Redesigning a minibinder against an IS200/IS605 family transposase

Our target is an IS200/IS605 family transposase from a Chloroflexota bacterium, or possibly one domain of it. The site spans an acidic helix and the neighboring edge of a sheet, and we approach it with a helical, arginine-rich binder of 63 residues.

Target sequence: MGNERVYGHVTFHPYQRSEALWEEVEDYFYELAADVATRLGFEIIEMVAMPDHVHLLLCMPPWLKVVDVIGQIKGYSARRILQGYPELRGDMKSPGFWAAGYHFVRHTEASLPKVLRYIETQKARGGLE

Starting binder: RRRRRPDPRRRRRLLRLAIRLFFRALRNGGSSRDFEAILAFLYSAGYARVFRSFRRAYLRRLR

Predicted starting complex, target first:
């Protein structure tokens, strides 16, 4: 019975750590990530976009591979963001919006409150609310 | 009185909250009222993409 859900905190950033996630792009990223989550069947417990990186705290059923989930979030959002904000291509000089790779740390349900506080602190520390 | 557009920071906070509550309701078996309130917010706030995506997921659940 899919009872071993995978919890994890993932971070990744735009190519060359560009500050590409301002205001409207930040909102658009949230919508795009949520869209992927409904299509693949995982949960976004929390997410915060800083201008030069994102944090997501995810809960996924055990049959979803972490690499596939993050690949879909990055791939889908990159395509849509560059379609909606084509000026970002010139600024980044890259074939994609995101830098290659990601950082993922697996968590338990018990450790989630601490991770949530950490993510919220990142938003406050960045001066974004 | 004419309705004013919400502050962008508050709007983003509410968007993140709506997304969190939607997925929690999916996982924990939320009521139809819960889902419909979230969808109404997304629609009225103009988040068309996530509204359509969440509506589709909700309707699939009702099947």
């Amino acid at each position: 019975m899919g009872n071993e859900r995978v919890y994890g905190h993932v971070t990744f950033h735009p190519y060359q750590r560009s500050e590409a996630l301002w205001e409207e792009v930040e909102d658009y990223f949230y919508e795009l990530a949520a869209d992927v989550a409904t299509r693949l069947g995982f949960e976004i417990i929390e997410m915060v976009a800083m201008p030069d990186h994102v944090h997501l705290l995810l809960c996924m059923p055990p049959w979803l591979k972490v690499v596939d989930v993050i690949g879909q979030i990055k791939g889908y959002s990159a395509r849509r963001i560059l379609q909606g904000y084509p000026e970002l291509r010139g600024d980044m000089k890259s074939p994609g919006f995101w830098a290659a790779g990601y950082h993922f740390v697996r968590h338990t349900e018990a450790s989630l409150p601490k991770v949530l506080r950490y993510i919220e602190t990142q938003k406050a520390r960045g001066g974004l609310e | 009185r004419r309705r004013r557009r919400p502050d962008p920071r508050r709007r983003r906070r509410l968007l993140r909250l709506a997304i969190r509550l939607f997925f929690r309701a999916l996982r924990n078996g939320g009521s139809s009222r819960d889902f419909e309130a979230i969808l109404a917010f997304l629609y009225s706030a103009g988040y068309a993409r996530v509204f359509r995506s969440f509506r589709r997921a909700y309707l699939r659940r009702l099947r």

All the structures here are computed, so take every effect on binding as a prediction rather than a measurement. Each variant makes replacements in the best binder so far, which we call the template.

Variant 1. If p.Phe23Gln is introduced, the predicted verdict is a large impairment. In the binder's first helix, Phe23 rests against target Ala37, Thr38, Glu43 and Ile44. With glutamine there is no reliable pose, probably because a polar amide suits this partly hydrophobic patch poorly.

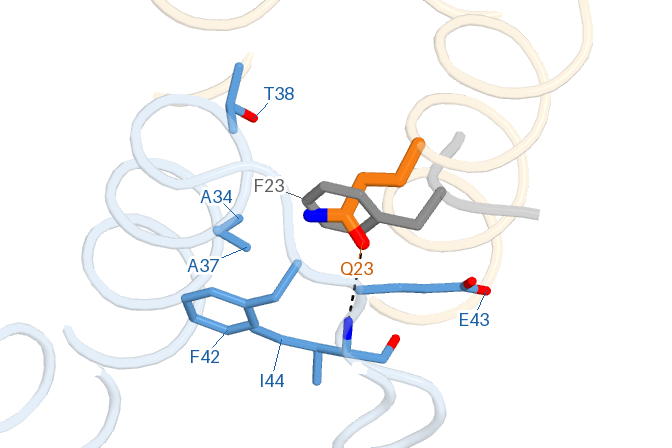
Here is p.Phe23Gln near target Ala37, Thr38 and Ile44, with the old side chain gray, the new one orange and the target blue. These views use one predicted model apiece and draw its polar contacts as dashes; only those that persist from model to model count as bonds in the text.

Variant 2. So, p.Arg16Ile, p.Arg20Lys and p.Phe23Leu versus the template: the variant is predicted to bind tighter. Along the first helix, Ile16 keeps target Tyr30 and adds Met47, while Lys20 preserves the salt bridge to target Glu46. Leu23 gives up target Thr38 but still covers Ala37, Glu43 and Ile44. We cannot divide the credit, and all three enter the template.

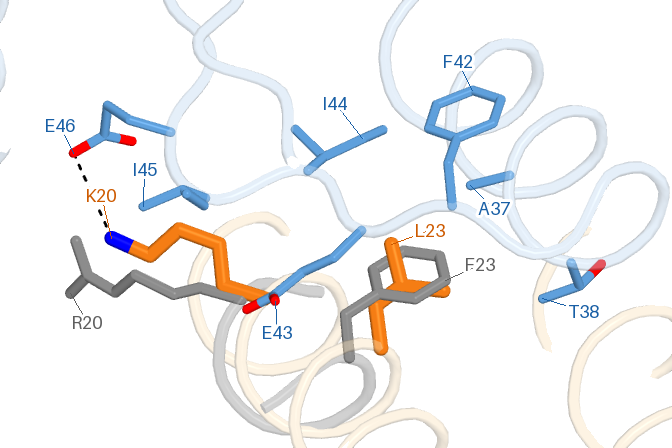
We see p.Phe23Leu and p.Arg20Lys beside target Ala37, Ile44, Ile45 and Glu46.

Variant 3. Computed binding strength with p.Leu15Glu, p.Val50His and p.Arg60Tyr is far lower than for the template. Binder Leu15 grazes target Asp27, Tyr30 and Glu31; in the third helix, Val50 lies against target Glu31 and Arg60 brushes Thr38. No dependable pose remains. An acid among acids is one suspect, and crowding by histidine another.

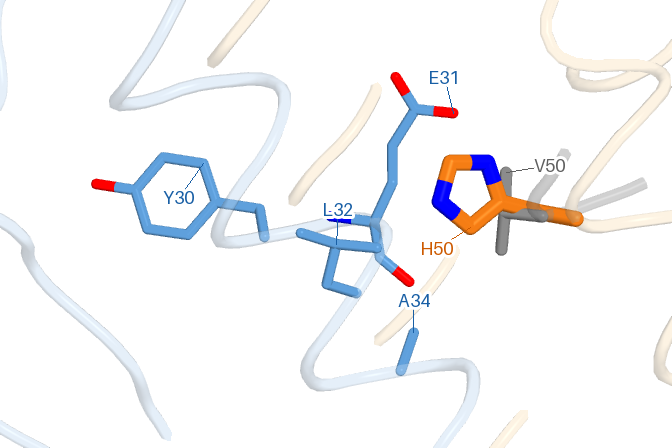
On the earlier pose, p.Val50His is drawn with target Tyr30, Glu31 and Ala34.

Variant 4. What p.Ile16Arg and p.Arg49Glu do in the model is sharply reduce binding. Binder Ile16 contacts target Tyr30 and Met47, and Arg49, in the third helix, meets target Tyr28 and Leu32. Glutamate might relieve repulsion from target Arg80, but it also brings negative charge near target Glu31. The pose becomes uncertain, and neither replacement is isolated.

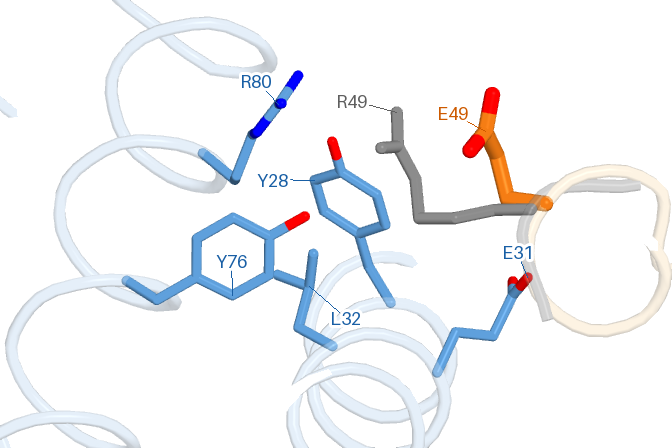
On the earlier pose, p.Arg49Glu appears with target Tyr28, Glu31 and Arg80.

Variant 5. With p.Arg33Glu, the predicted verdict is severe impairment. Arg33, in the binder's second helix, has no lasting contact with the target, yet the variant finds no convincing pose. Contacts don't explain this, though overall charge could matter against an acidic site.

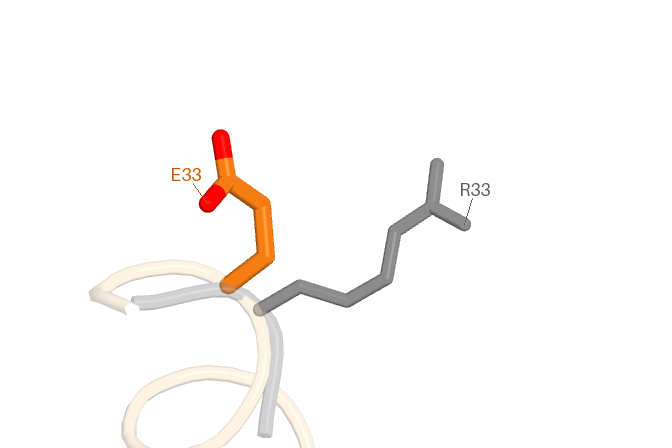
On the earlier pose, p.Arg33Glu has no target residue close enough to draw.

Variant 6. Now p.Leu26Arg versus the template: the variant is expected to bind much more weakly. Leu26, in the first helix, only skims target Thr38. Arginine hydrogen-bonds to that residue's backbone, but the pose shifts and binder Arg24 loses target Glu43. A new hydrogen bond, it seems, need not pay for rearranging an interface.

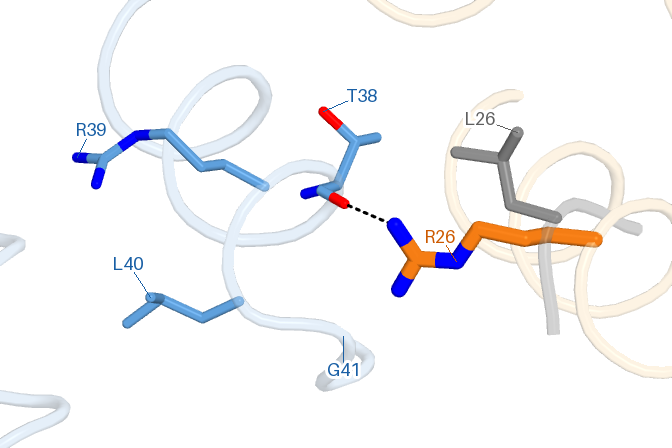
With the old binder laid onto the new pose, p.Leu26Arg is shown by target Thr38 and Arg39.

Variant 7. Predicted binding strength for p.Tyr47Phe is higher than for the template. Tyr47, in a binder loop, leans on target Glu31, whereas phenylalanine makes no steady contact in this model. Meanwhile, binder Arg49 gains a salt bridge to that glutamate, so removing the hydroxyl may help indirectly. We carry Phe47 forward.

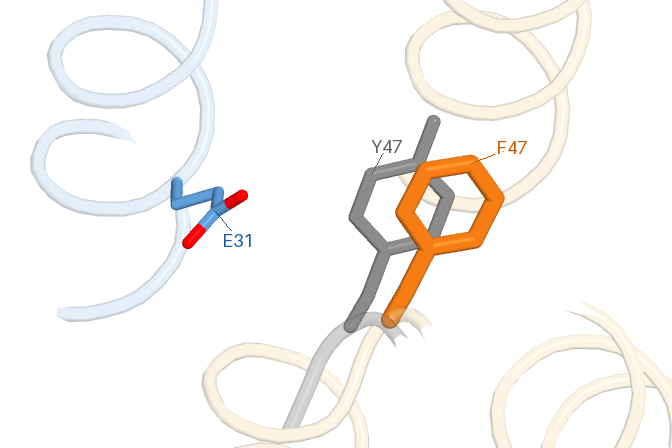
This view shows p.Tyr47Phe and target Glu31.

Variant 8. Together, p.Pro8Arg and p.Leu23Gln greatly reduce computed binding. Pro8, early in the first helix, has no stable target contact, while Leu23 covers target Ala37, Glu43 and Ile44. The model cannot place the variant with confidence. Since glutamine at 23 was damaging on its own, it is the likelier cause.

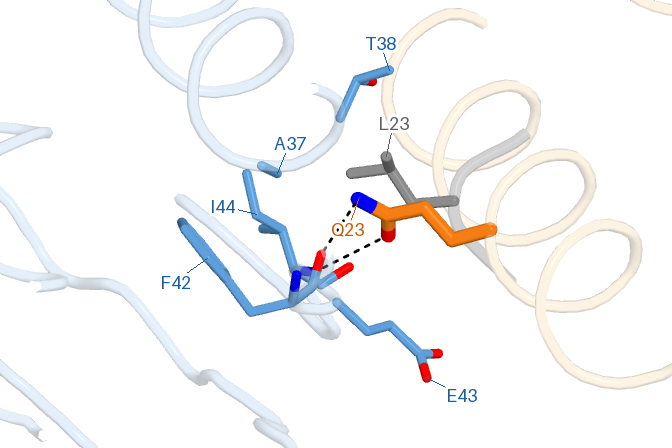
Here p.Leu23Gln is drawn with target Ala37, Glu43 and Ile44.

Variant 9. If we introduce p.Leu39Phe and p.Arg49Glu, the prediction is a major impairment. Leu39, in the second helix, makes no regular target contact, but Arg49 now touches target Tyr28 and pairs with Glu31. Reversing that charge plausibly turns attraction into repulsion, although the bulkier Phe39 may also contribute. No reliable pose emerges.

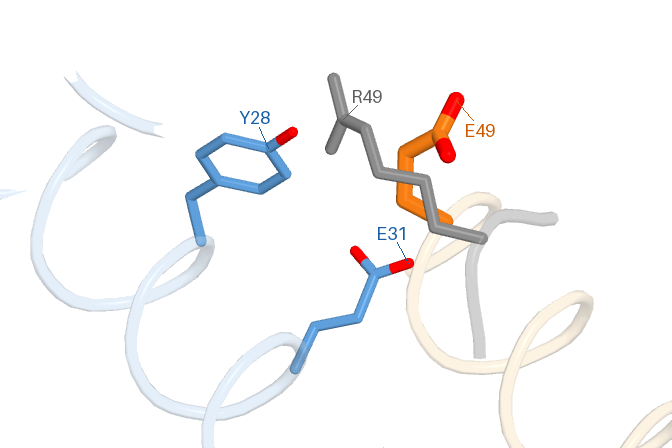
We see p.Arg49Glu beside target Tyr28 and Glu31.

Variant 10. So, p.Ile16Arg and p.Lys20Arg versus the template: the variant is modeled to bind far more weakly. Binder Ile16 sits on target Tyr30 and Met47, and Lys20 on target Ile45 and Glu46; after the replacements, the pose is unresolved. The starting binder accommodated both arginines, so the surrounding sequence probably matters.

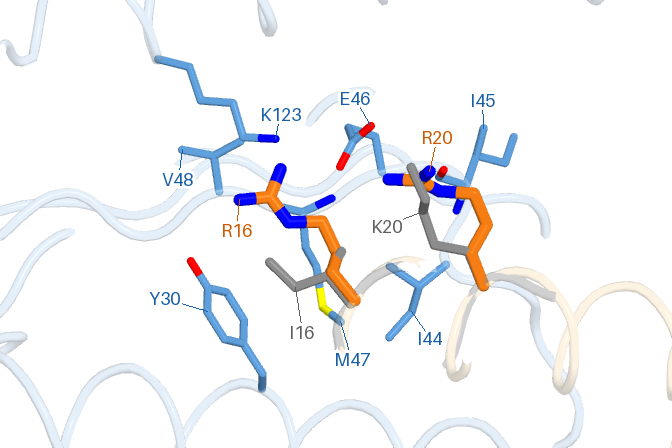
On the earlier pose, p.Ile16Arg and p.Lys20Arg appear with target Tyr30, Glu46 and Met47.

Variant 11. Expected binding strength with p.Lys20Asn and p.Leu23Trp falls far below the template's. Asparagine cannot reproduce the salt bridge from Lys20 to target Glu46, and tryptophan may be too large for the space Leu23 fills by target Ala37 and Ile44. Either could explain why no trustworthy pose is found.

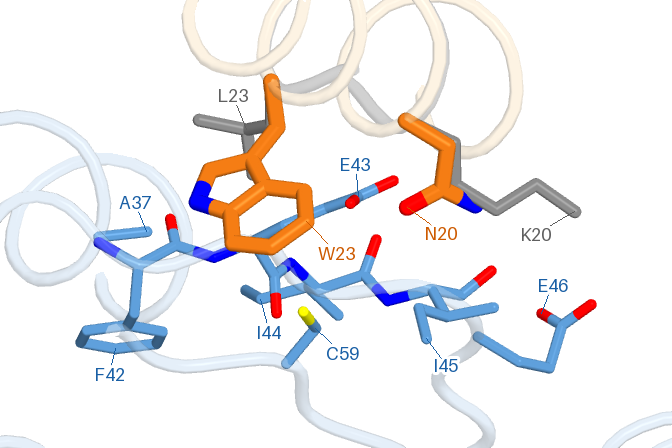
On the earlier pose, p.Leu23Trp and p.Lys20Asn are shown with target Ala37, Ile44 and Glu46.

Variant 12. What p.Arg27Asp does, basically, is cut predicted binding drastically. Late in the first helix, Arg27 forms a salt bridge with target Glu43, hydrogen-bonds to Tyr7 and touches Arg5 and Cys59. Aspartate leaves no credible pose. Repulsion from target Glu43 and a shorter reach presumably outweigh any attraction to target Arg5.

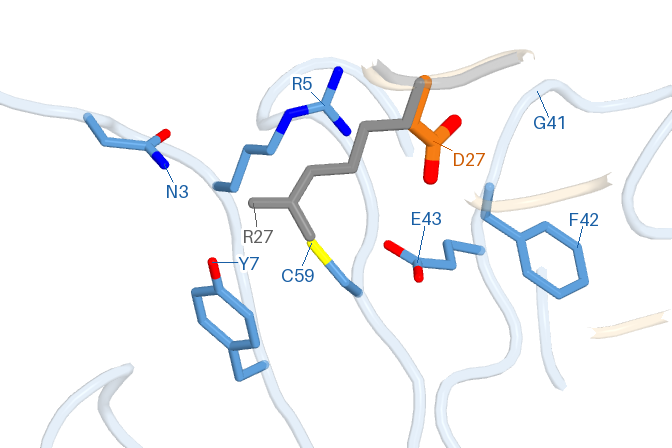
On the earlier pose, p.Arg27Asp is drawn with target Arg5, Tyr7 and Glu43.

Variant 13. For p.Arg49Asn, the computed verdict is a large impairment. Binder Arg49 contacts target Tyr28 and pairs with Glu31, whereas asparagine scarcely reaches those two or Arg80. Binder Arg27 also loses target Tyr7 and Cys59. This lone replacement suggests that position 49 needs substantial contact with the target helix.

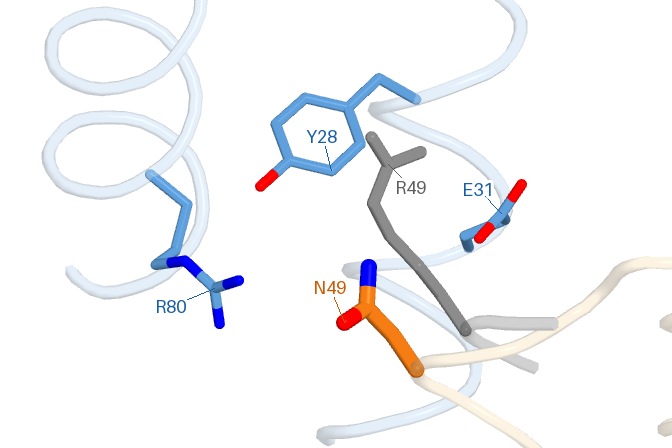
Here is p.Arg49Asn with target Tyr28, Glu31 and Arg80.

Variant 14. Next, p.Pro8Arg and p.Ala25Leu versus the template: the variant is predicted to bind tighter. Where proline had no steady partner, Arg8 touches target Glu24 and forms salt bridges with Glu23 and Asp27. Binder Arg12 also pairs with target Glu23, though Arg49 loses its bridge to Glu31. Position 25, also in the first helix, makes no lasting target contact either way. Charge matching is a plausible explanation, but it isn't isolated; we keep both replacements.

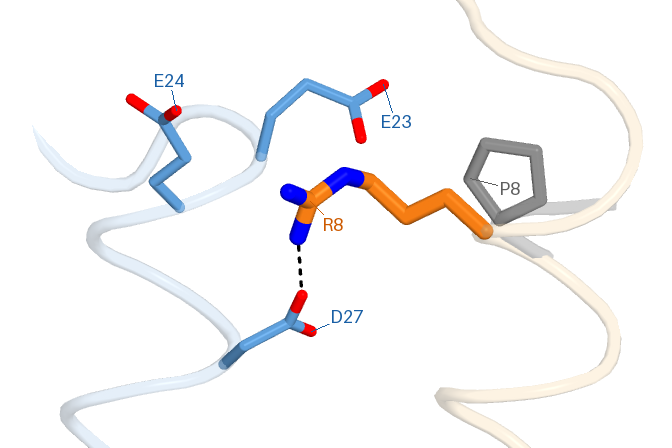
We see p.Pro8Arg beside target Glu23, Glu24 and Asp27.

Variant 15. Modeled binding strength with p.Ile16Trp and p.Phe54Leu is much lower than for the template. Tryptophan may crowd target Tyr30 and Met47, where Ile16 sits. In the third helix, leucine may cover target Ala34 and Thr38 less fully than Phe54. Without a dependable pose, we cannot separate these ideas.

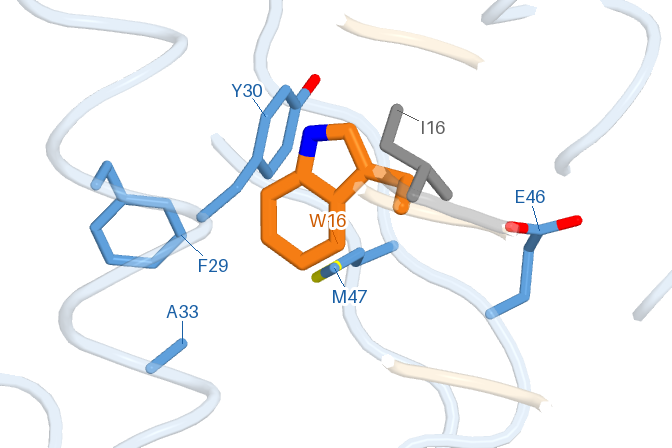
On the earlier pose, p.Ile16Trp appears with target Tyr30, Glu46 and Met47.

Variant 16. What p.Ile16Arg and p.Arg49His do is boost predicted binding. Arg16 retains target Tyr30 and Met47, adding a salt bridge to Glu46 and a hydrogen bond to the Met47 backbone, despite nearby target Lys123. Arg49 engaged target Tyr28, close to the like-charged Arg80; His49 nestles among target Tyr28, Glu31, Leu32 and Asp35, hydrogen-bonding to Asp35 and Tyr76. Arg16 also featured in two losing variants, so its value appears to depend on context. Both replacements join the template.

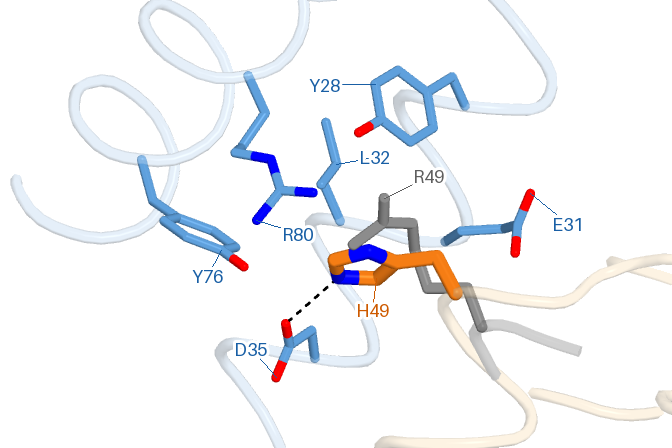
Here p.Arg49His is drawn with target Tyr28, Glu31, Leu32, Asp35 and Tyr76.

Variant 17. If p.Arg1Asn, p.Phe47Asn and p.His49Leu are introduced, the predicted verdict is severe impairment. The binder's terminal Arg1 has no steady partner, but Phe47 now rests on target Glu31, and leucine cannot make histidine's side-chain hydrogen bonds to target Asp35 and Tyr76. The pose is no longer reliable, and the blame may be shared.

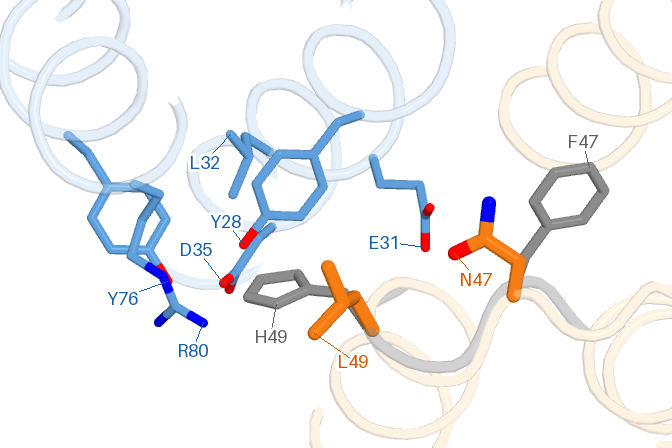
On the earlier pose, p.His49Leu and p.Phe47Asn are shown with target Glu31, Asp35 and Tyr76.

The best design is therefore variant 16, predicted to bind far better than the start, with a confidently modeled interface. It carries p.Pro8Arg, p.Arg20Lys, p.Phe23Leu, p.Ala25Leu, p.Tyr47Phe and p.Arg49His, while position 16 returns to arginine.

Final binder: RRRRRPDRRRRRRLLRLAIKLFLRLLRNGGSSRDFEAILAFLYSAGFAHVFRSFRRAYLRRLR

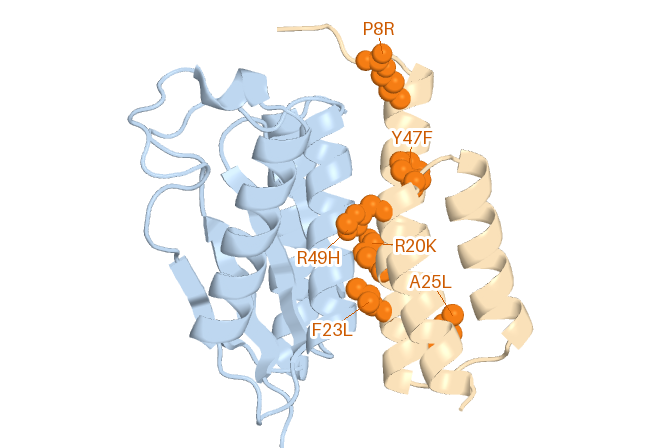
The whole final complex shows the target pale blue, the binder pale orange and side chains differing from the start as orange spheres.

So what does this target want? The predictions favor a hydrophobic center: binder Leu15 and Ile19 on target Tyr30, Leu23 on target Ala37 and Ile44, and Phe54 on target Ala34 and Thr38. Around it they favor positive charge, with binder arginines 4, 8, 11 and 12 facing target Glu23, Glu24, Glu26 and Asp27. Binder Arg16 and Lys20 pair with target Glu46, and Arg24 and Arg27 with target Glu43.

Further along, the favored binder has phenylalanine rather than tyrosine at 47, and a side chain at 49 that both packs and hydrogen-bonds, as histidine does. Binder Ser53 adds hydrogen bonds to target Asp35 and Thr38.

The clearest things to avoid, by prediction, are glutamine at binder position 23, arginine at 26, asparagine at 49, and acids at 27 or 33. Tryptophan at 16 or 23 and glutamate at 15 or 49 also look unfavorable, though we see those only alongside other replacements.